# A nanobody against a Zn-ribbon-containing protein from Methanopyri

Target, a Zn-ribbon-containing protein from Methanopyri: MSLRCPRCGGPVRPSLDRLECEECEWSKELRSRPRKDTRLKWMKEYARRFLREEFDDCGVSEVIVRGPRGKGAGYLAATVYVDDHHKAIGKDGSRVKEVEEKLETLADELGVPPVRITVHPSSALGRR

Starting nanobody, numbered sequentially along the chain: QVQLQESGGGLVQPGGSLRLSCSASGSISSIYAMGWYRQALGKQRELVANILDDGSTYYIDSVKGRFTISRDNAKNMVYLQMNSLKPEDTAVYFCNAFVFYDDDYGDYEFYWGQGTQVTVSS

The two are predicted to dock like this:
Amino acid sequence: MSLRCPRCGGPVRPSLDRLECEECEWSKELRSRPRKDTRLKWMKEYARRFLREEFDDCGVSEVIVRGPRGKGAGYLAATVYVDDHHKAIGKDGSRVKEVEEKLETLADELGVPPVRITVHPSSALGRR
Amino acid sequence: QVQLQESGGGLVQPGGSLRLSCSASGSISSIYAMGWYRQALGKQRELVANILDDGSTYYIDSVKGRFTISRDNAKNMVYLQMNSLKPEDTAVYFCNAFVFYDDDYGDYEFYWGQGTQVTVSS
């Protein structure tokens, strides 16, 4: 299940006071502050789609986002299964870190834990 | 929870027409949007058309002028009139519904039907 625009089917960016389509003019104003569980659901759904698009050139087989994990506020654990594992990670993990930073702005806006990305080869999918 | 049931698919020659119907049932207080997606063999599911509860519509470019979406809110029905059908319209067509369970807080769900096959061939 993905966070999708009910008008054009495009990506939706959530915030504390609205849902906005990134591809058309659709938006929905929220009259009350979204609950923590809702904001977590939105962040996981947004991250799943964002990561699939961000790593598309590596051949994404699946994206799974779980959590929060860890102590305190924790983090959202994103696992990305790709055909080209080394391309997705980048030199010294630089690509993964850059993508994590792109998601951090939304996580901060929603008041939810940051996303941490682990990349696995597509051949590892289904071993659980 | 909402269940969706499509009907009206079939085999038709190029240039022909079909009318798809979708009924929504279950715990239905208000459906914000209903629409149609399609999935051709070996391809990803793509939007075809949506209609919101205020009657506004959206179509992808490849179907504009040929397809018309309409909705009966009292019956929780959505329809897709497909005219001037082409072989590239061949796909499984899925009804979908977008429901806000608590629109003040932004809680929503997407629901999908089982799909109905549309085949356009000579």

All complexes described here are computer models, and the binding outcomes drawn from them are predictions rather than measurements.

## The P6 loop and the basic side chains

The starting nanobody is the first reference. Step 1 makes the edit F98->Q in its CDR3, where the phenyl ring rests against target P6. The result is a large predicted loss of affinity. The complex can no longer be modeled reliably, so the contacts of Q98 are unknown. A polar amide is probably a poor replacement for an aromatic face against proline.

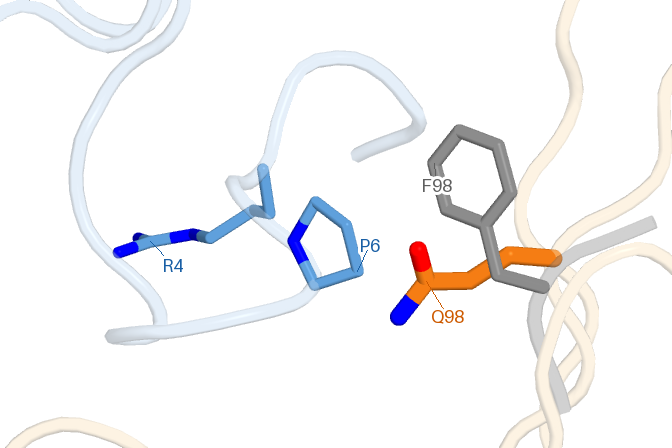
F98->Q beside target R4 and P6, with the old side chain gray, the new one orange and target residues blue. Here and below, any dashes link polar atoms that lie close in one sampled model; some don't hold up in repeat predictions, and the text doesn't count them.

Step 2 combines D104->N and E109->L in CDR3. D104 forms a salt bridge with target R31 and main-chain hydrogen bonds with R31 and S32, while E109 pairs with target K41. The combination is expected to reduce affinity. Neither new residue keeps a stable contact, and binder Y108 loses its backbone hydrogen bond to K41. Removing negative charge opposite basic residues is the likely cost, though the two edits cannot be judged separately.

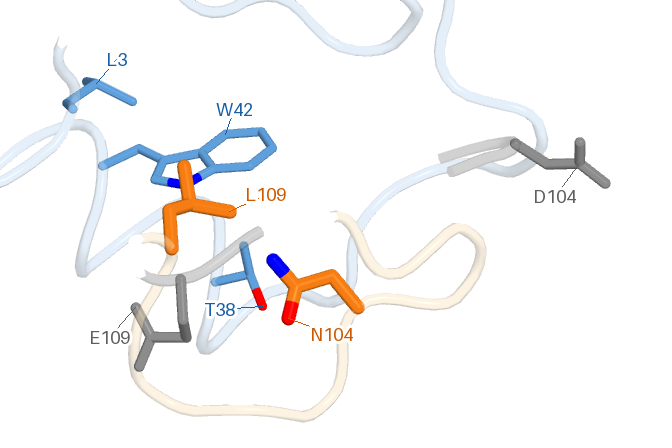
D104->N and E109->L, with the old binder superimposed on the new pose and target L3, T38 and W42 drawn.

In step 3, D103->K reverses the charge of a CDR3 residue that forms a salt bridge with target K28. A predicted loss follows. K103 only grazes K28, and although binder D107 gains a salt bridge to target K41, Y108 again loses its bond there. Lysine facing lysine presumably turns attraction into repulsion.

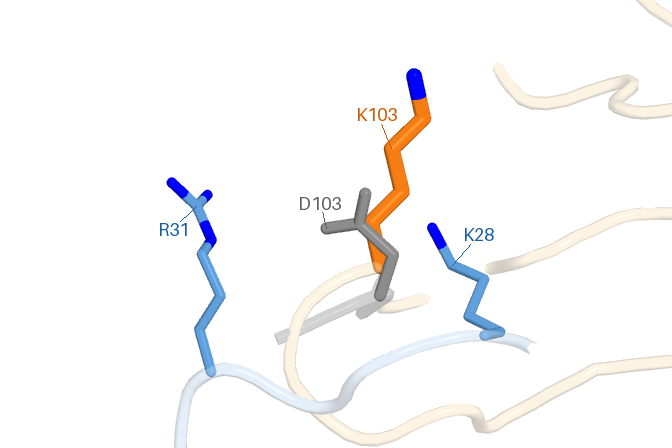
D103->K with target K28 and R31.

Step 4, L52->H, changes a CDR2 leucine that lies against target R7. This is expected to reduce affinity sharply. No dependable binding pose emerges, leaving no contacts to interpret. Leucine may suit the hydrocarbon stem of arginine better than a polar imidazole does.

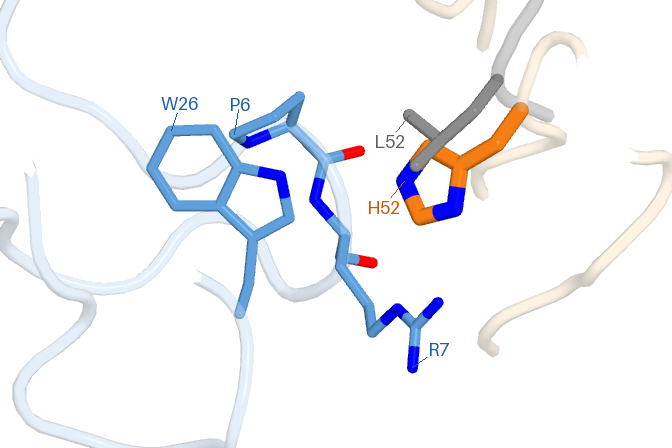
L52->H near target P6, R7 and W26.

## The S32–R35 loop and its surroundings

Step 5 pairs Y105->T with F110->Y, both in CDR3. Y105 touches target S32 and R35, and F110 leans on target R4. Together the edits are expected to enhance affinity, and this design becomes the reference. T105 sits against S32 and P34, Y110 adds a hydrogen bond to the R4 backbone, and binder F100 reaches target W26. A closer fit at the loop or the added bond could be responsible, and this step alone cannot say which.

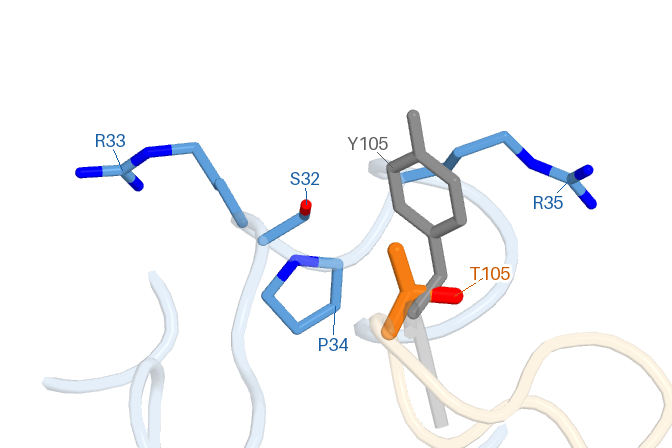
Y105->T with target S32, R33, P34 and R35.

Step 6 turns to CDR2 with Y58->R, replacing a ring that covers target R7 and C8. The model gives a predicted loss. R58 still touches both residues, but it brings a positive charge close to R7, which probably offsets the value of that contact.

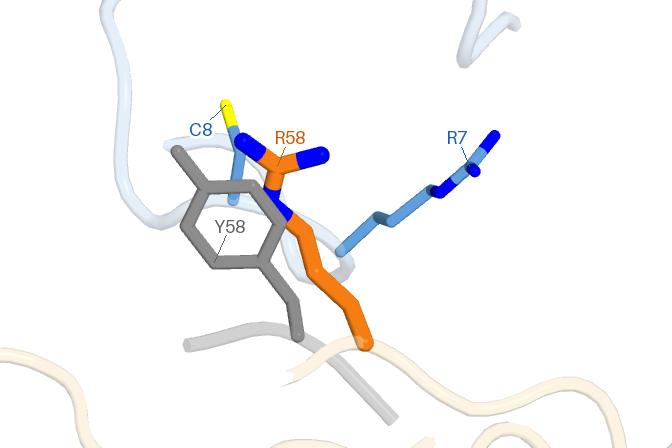
Y58->R with target R7 and C8.

In step 7, G106->F adds a side chain where the CDR3 glycine only brushes target L19, L30 and W42. The predicted loss is large. F106 makes contact with all of these and with target L3, yet binder F100 leaves target W26 and binder T105 leaves target P34. Filling a hydrophobic space seems to come at the expense of how the rest of CDR3 sits.

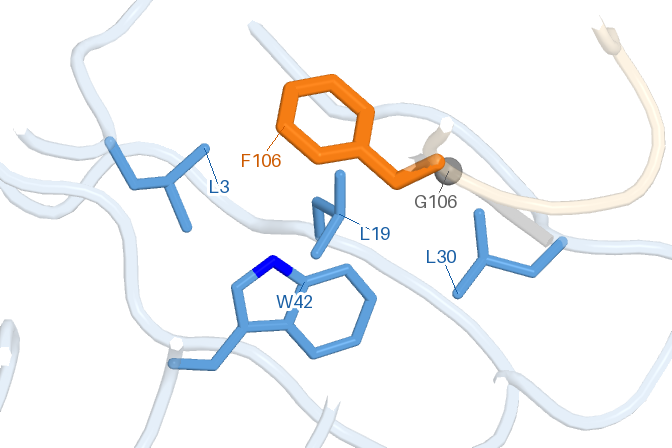
G106->F among target L3, L19, L30 and W42.

Step 8, T105->Y, restores tyrosine where threonine touches target S32 and P34, while keeping binder Y110. The reversal is expected to reduce affinity. Y105 trades P34 for R35, and the binder's Y32, F98 and F100 shift their contacts. Because only position 105 changes, threonine can be credited with a benefit of its own, perhaps because a compact side chain fits closer to this loop.

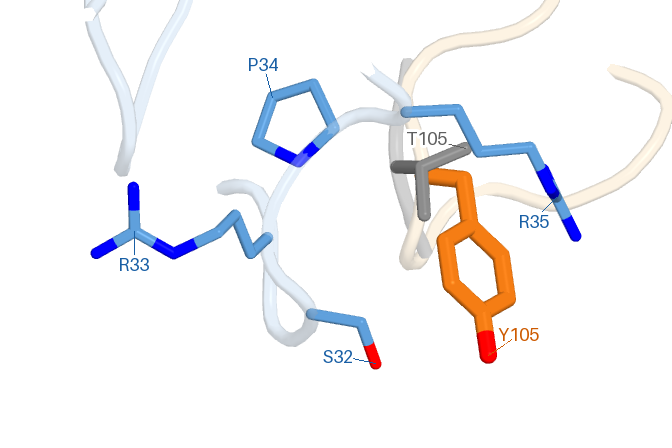
T105->Y with target S32, R33, P34 and R35.

## The N-terminus and the W42 helix

Step 9 introduces Y108->H in CDR3. In the reference, Y108 touches target L3 and K41 and forms hydrogen bonds with K41 and E45. The edit brings a predicted gain and is carried forward in the new reference. H108 gives up the helix contacts, lies against target S2 and L3, and hydrogen-bonds to the L3 backbone. Binder N50 also settles against target P6, while F100 leaves W26. The smaller polar ring appears better matched to the main chain at the target's N-terminus.

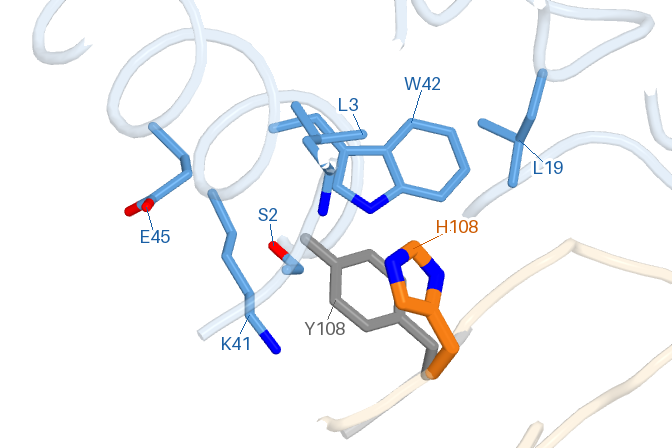
Y108->H with target S2, L3, L19, K41, W42 and E45.

Step 10 tries G106->Y, with the glycine still in light contact with target L19, L30 and W42. This is expected to reduce affinity greatly. Y106 meets W42, but binder D104 loses its main-chain bond and close contact with target R31, and binder N50 leaves P6. Both aromatic replacements thus disturb other contacts, suggesting that the loop needs glycine's small size or backbone freedom.

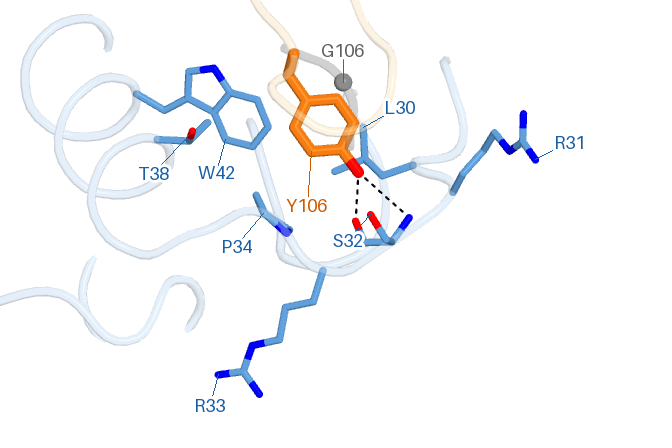
G106->Y with target L30, R31, S32, R33, P34, T38 and W42.

## K28 and the edge of CDR2

Step 11 combines D54->N in CDR2 with D103->E in CDR3. D54 has no lasting contact with the target, whereas D103 now forms salt bridges with target K28 and R31. Predicted affinity is essentially unchanged, and the reference stands. N54 remains unengaged, and E103 keeps the bridge to K28 but not to R31. Set beside the lysine variant, this suggests that charge matters more than length at position 103.

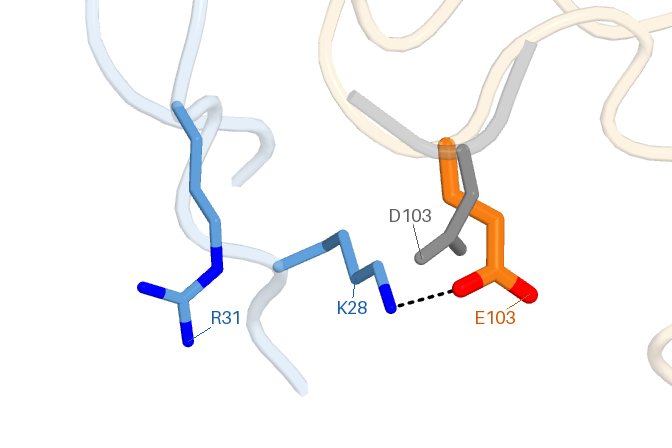
D103->E with target K28 and R31.

Step 12 makes D54->N alone, at the same non-contacting position. Again no appreciable change is predicted, and the edit is not kept. N54 stays clear of the target, which probably explains why its charge matters little. The result also implies that D103->E is roughly neutral in the preceding pair.

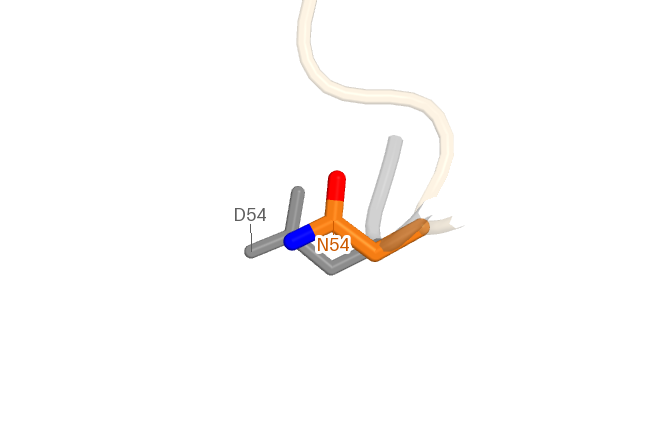
D54->N, with no target residue near enough to be drawn.

## CDR3 along S2–R4 and at P34

Step 13, Y110->H, replaces a ring that lies against target R4 and hydrogen-bonds to the backbone of R4 and C5. The edit is expected to enhance affinity, so it enters the reference. H110 keeps the R4 bond and also touches target S2. Binder H108 moves its hydrogen bond from L3 to S2, and framework Y37 comes against R4. A smaller ring may let the N-terminal segment nestle closer to the nanobody.

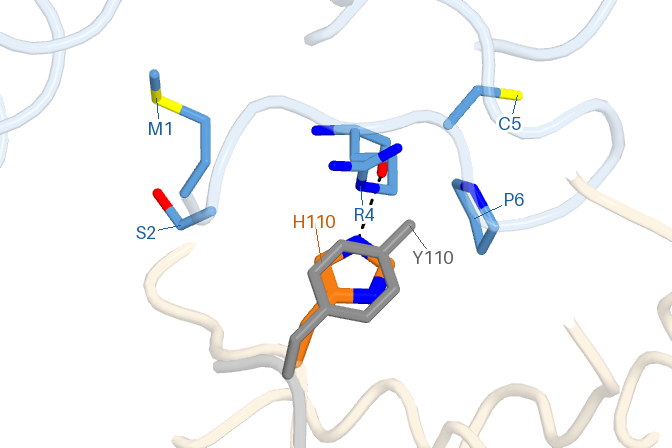
Y110->H with target M1, S2, R4, C5 and P6.

In step 14, H108->Y puts tyrosine back where histidine touches target S2 and bonds to its backbone. A large predicted loss results. Y108 returns to target L3, L19 and K41, while binder A33 and N50 lose their close contact with target P6. The penalty supports histidine at this position and suggests that the larger ring shifts the binder well beyond the edited site.

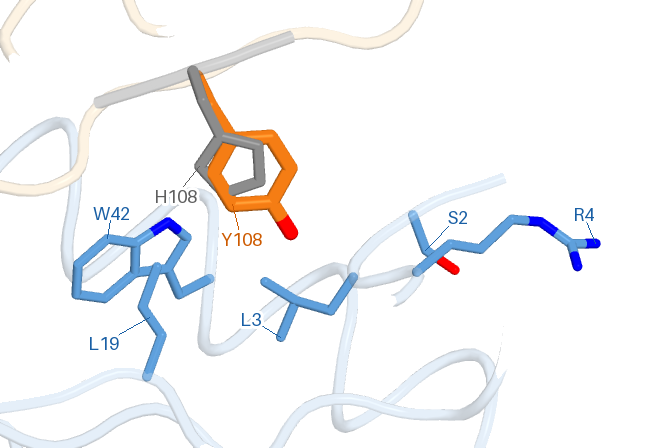
H108->Y with target S2, L3, R4, L19 and W42.

Step 15 makes T105->W, where threonine now lies along target S32, R33 and P34. The edit is expected to reduce affinity substantially. W105 only skims target L30, R31 and S32, and binder D103 loses its salt bridge to K28. Like tyrosine, tryptophan fails to keep the P34 contact, probably because it is too bulky.

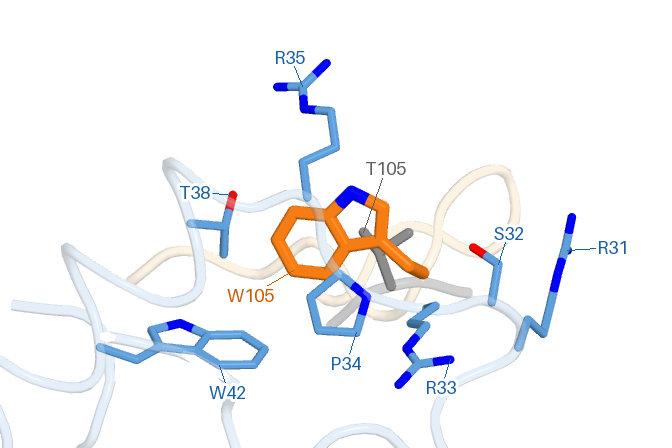
T105->W with target R31, S32, R33, P34, R35, T38 and W42.

## The interface as a whole

The best design is the reference from step 13. It differs from the start by Y105->T, Y108->H and F110->H, has a confidently modeled interface, and shows a large predicted gain in affinity over the starting nanobody.

Final sequence: QVQLQESGGGLVQPGGSLRLSCSASGSISSIYAMGWYRQALGKQRELVANILDDGSTYYIDSVKGRFTISRDNAKNMVYLQMNSLKPEDTAVYFCNAFVFYDDDTGDHEHYWGQGTQVTVSS

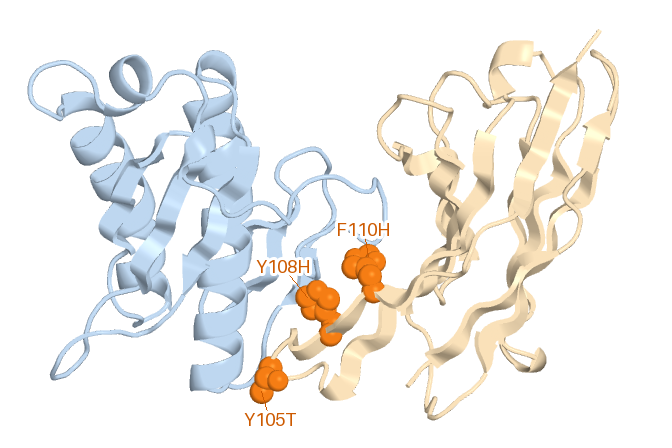
The final complex, with the target pale blue, the binder pale orange and side chains that differ from the start as orange spheres.

Against target P6, R7 and C8, the predictions favor nonpolar and aromatic surfaces, supplied by binder F98, L52 and Y58. Binder Y32, A33, L47 and N50 also meet this loop, though they are untested. Opposite the target's basic residues, the predictions favor acids: D or E at binder position 103 for K28, and D104 and E109, tested only together, for R31 and K41. The untested D107 pairs with target R35 in the same way.

Elsewhere in CDR3, the models prefer compact residues: threonine at 105 beside target P34, glycine at 106, and histidines at 108 and 110 that hydrogen-bond to the target's N-terminal backbone. Position 54 tolerates either D or N. The predictions argue against positive charge at 58 or 103, the polar replacements tried at 52 and 98, and large aromatic rings at 105, 106 or 108, even where such a ring makes new contacts.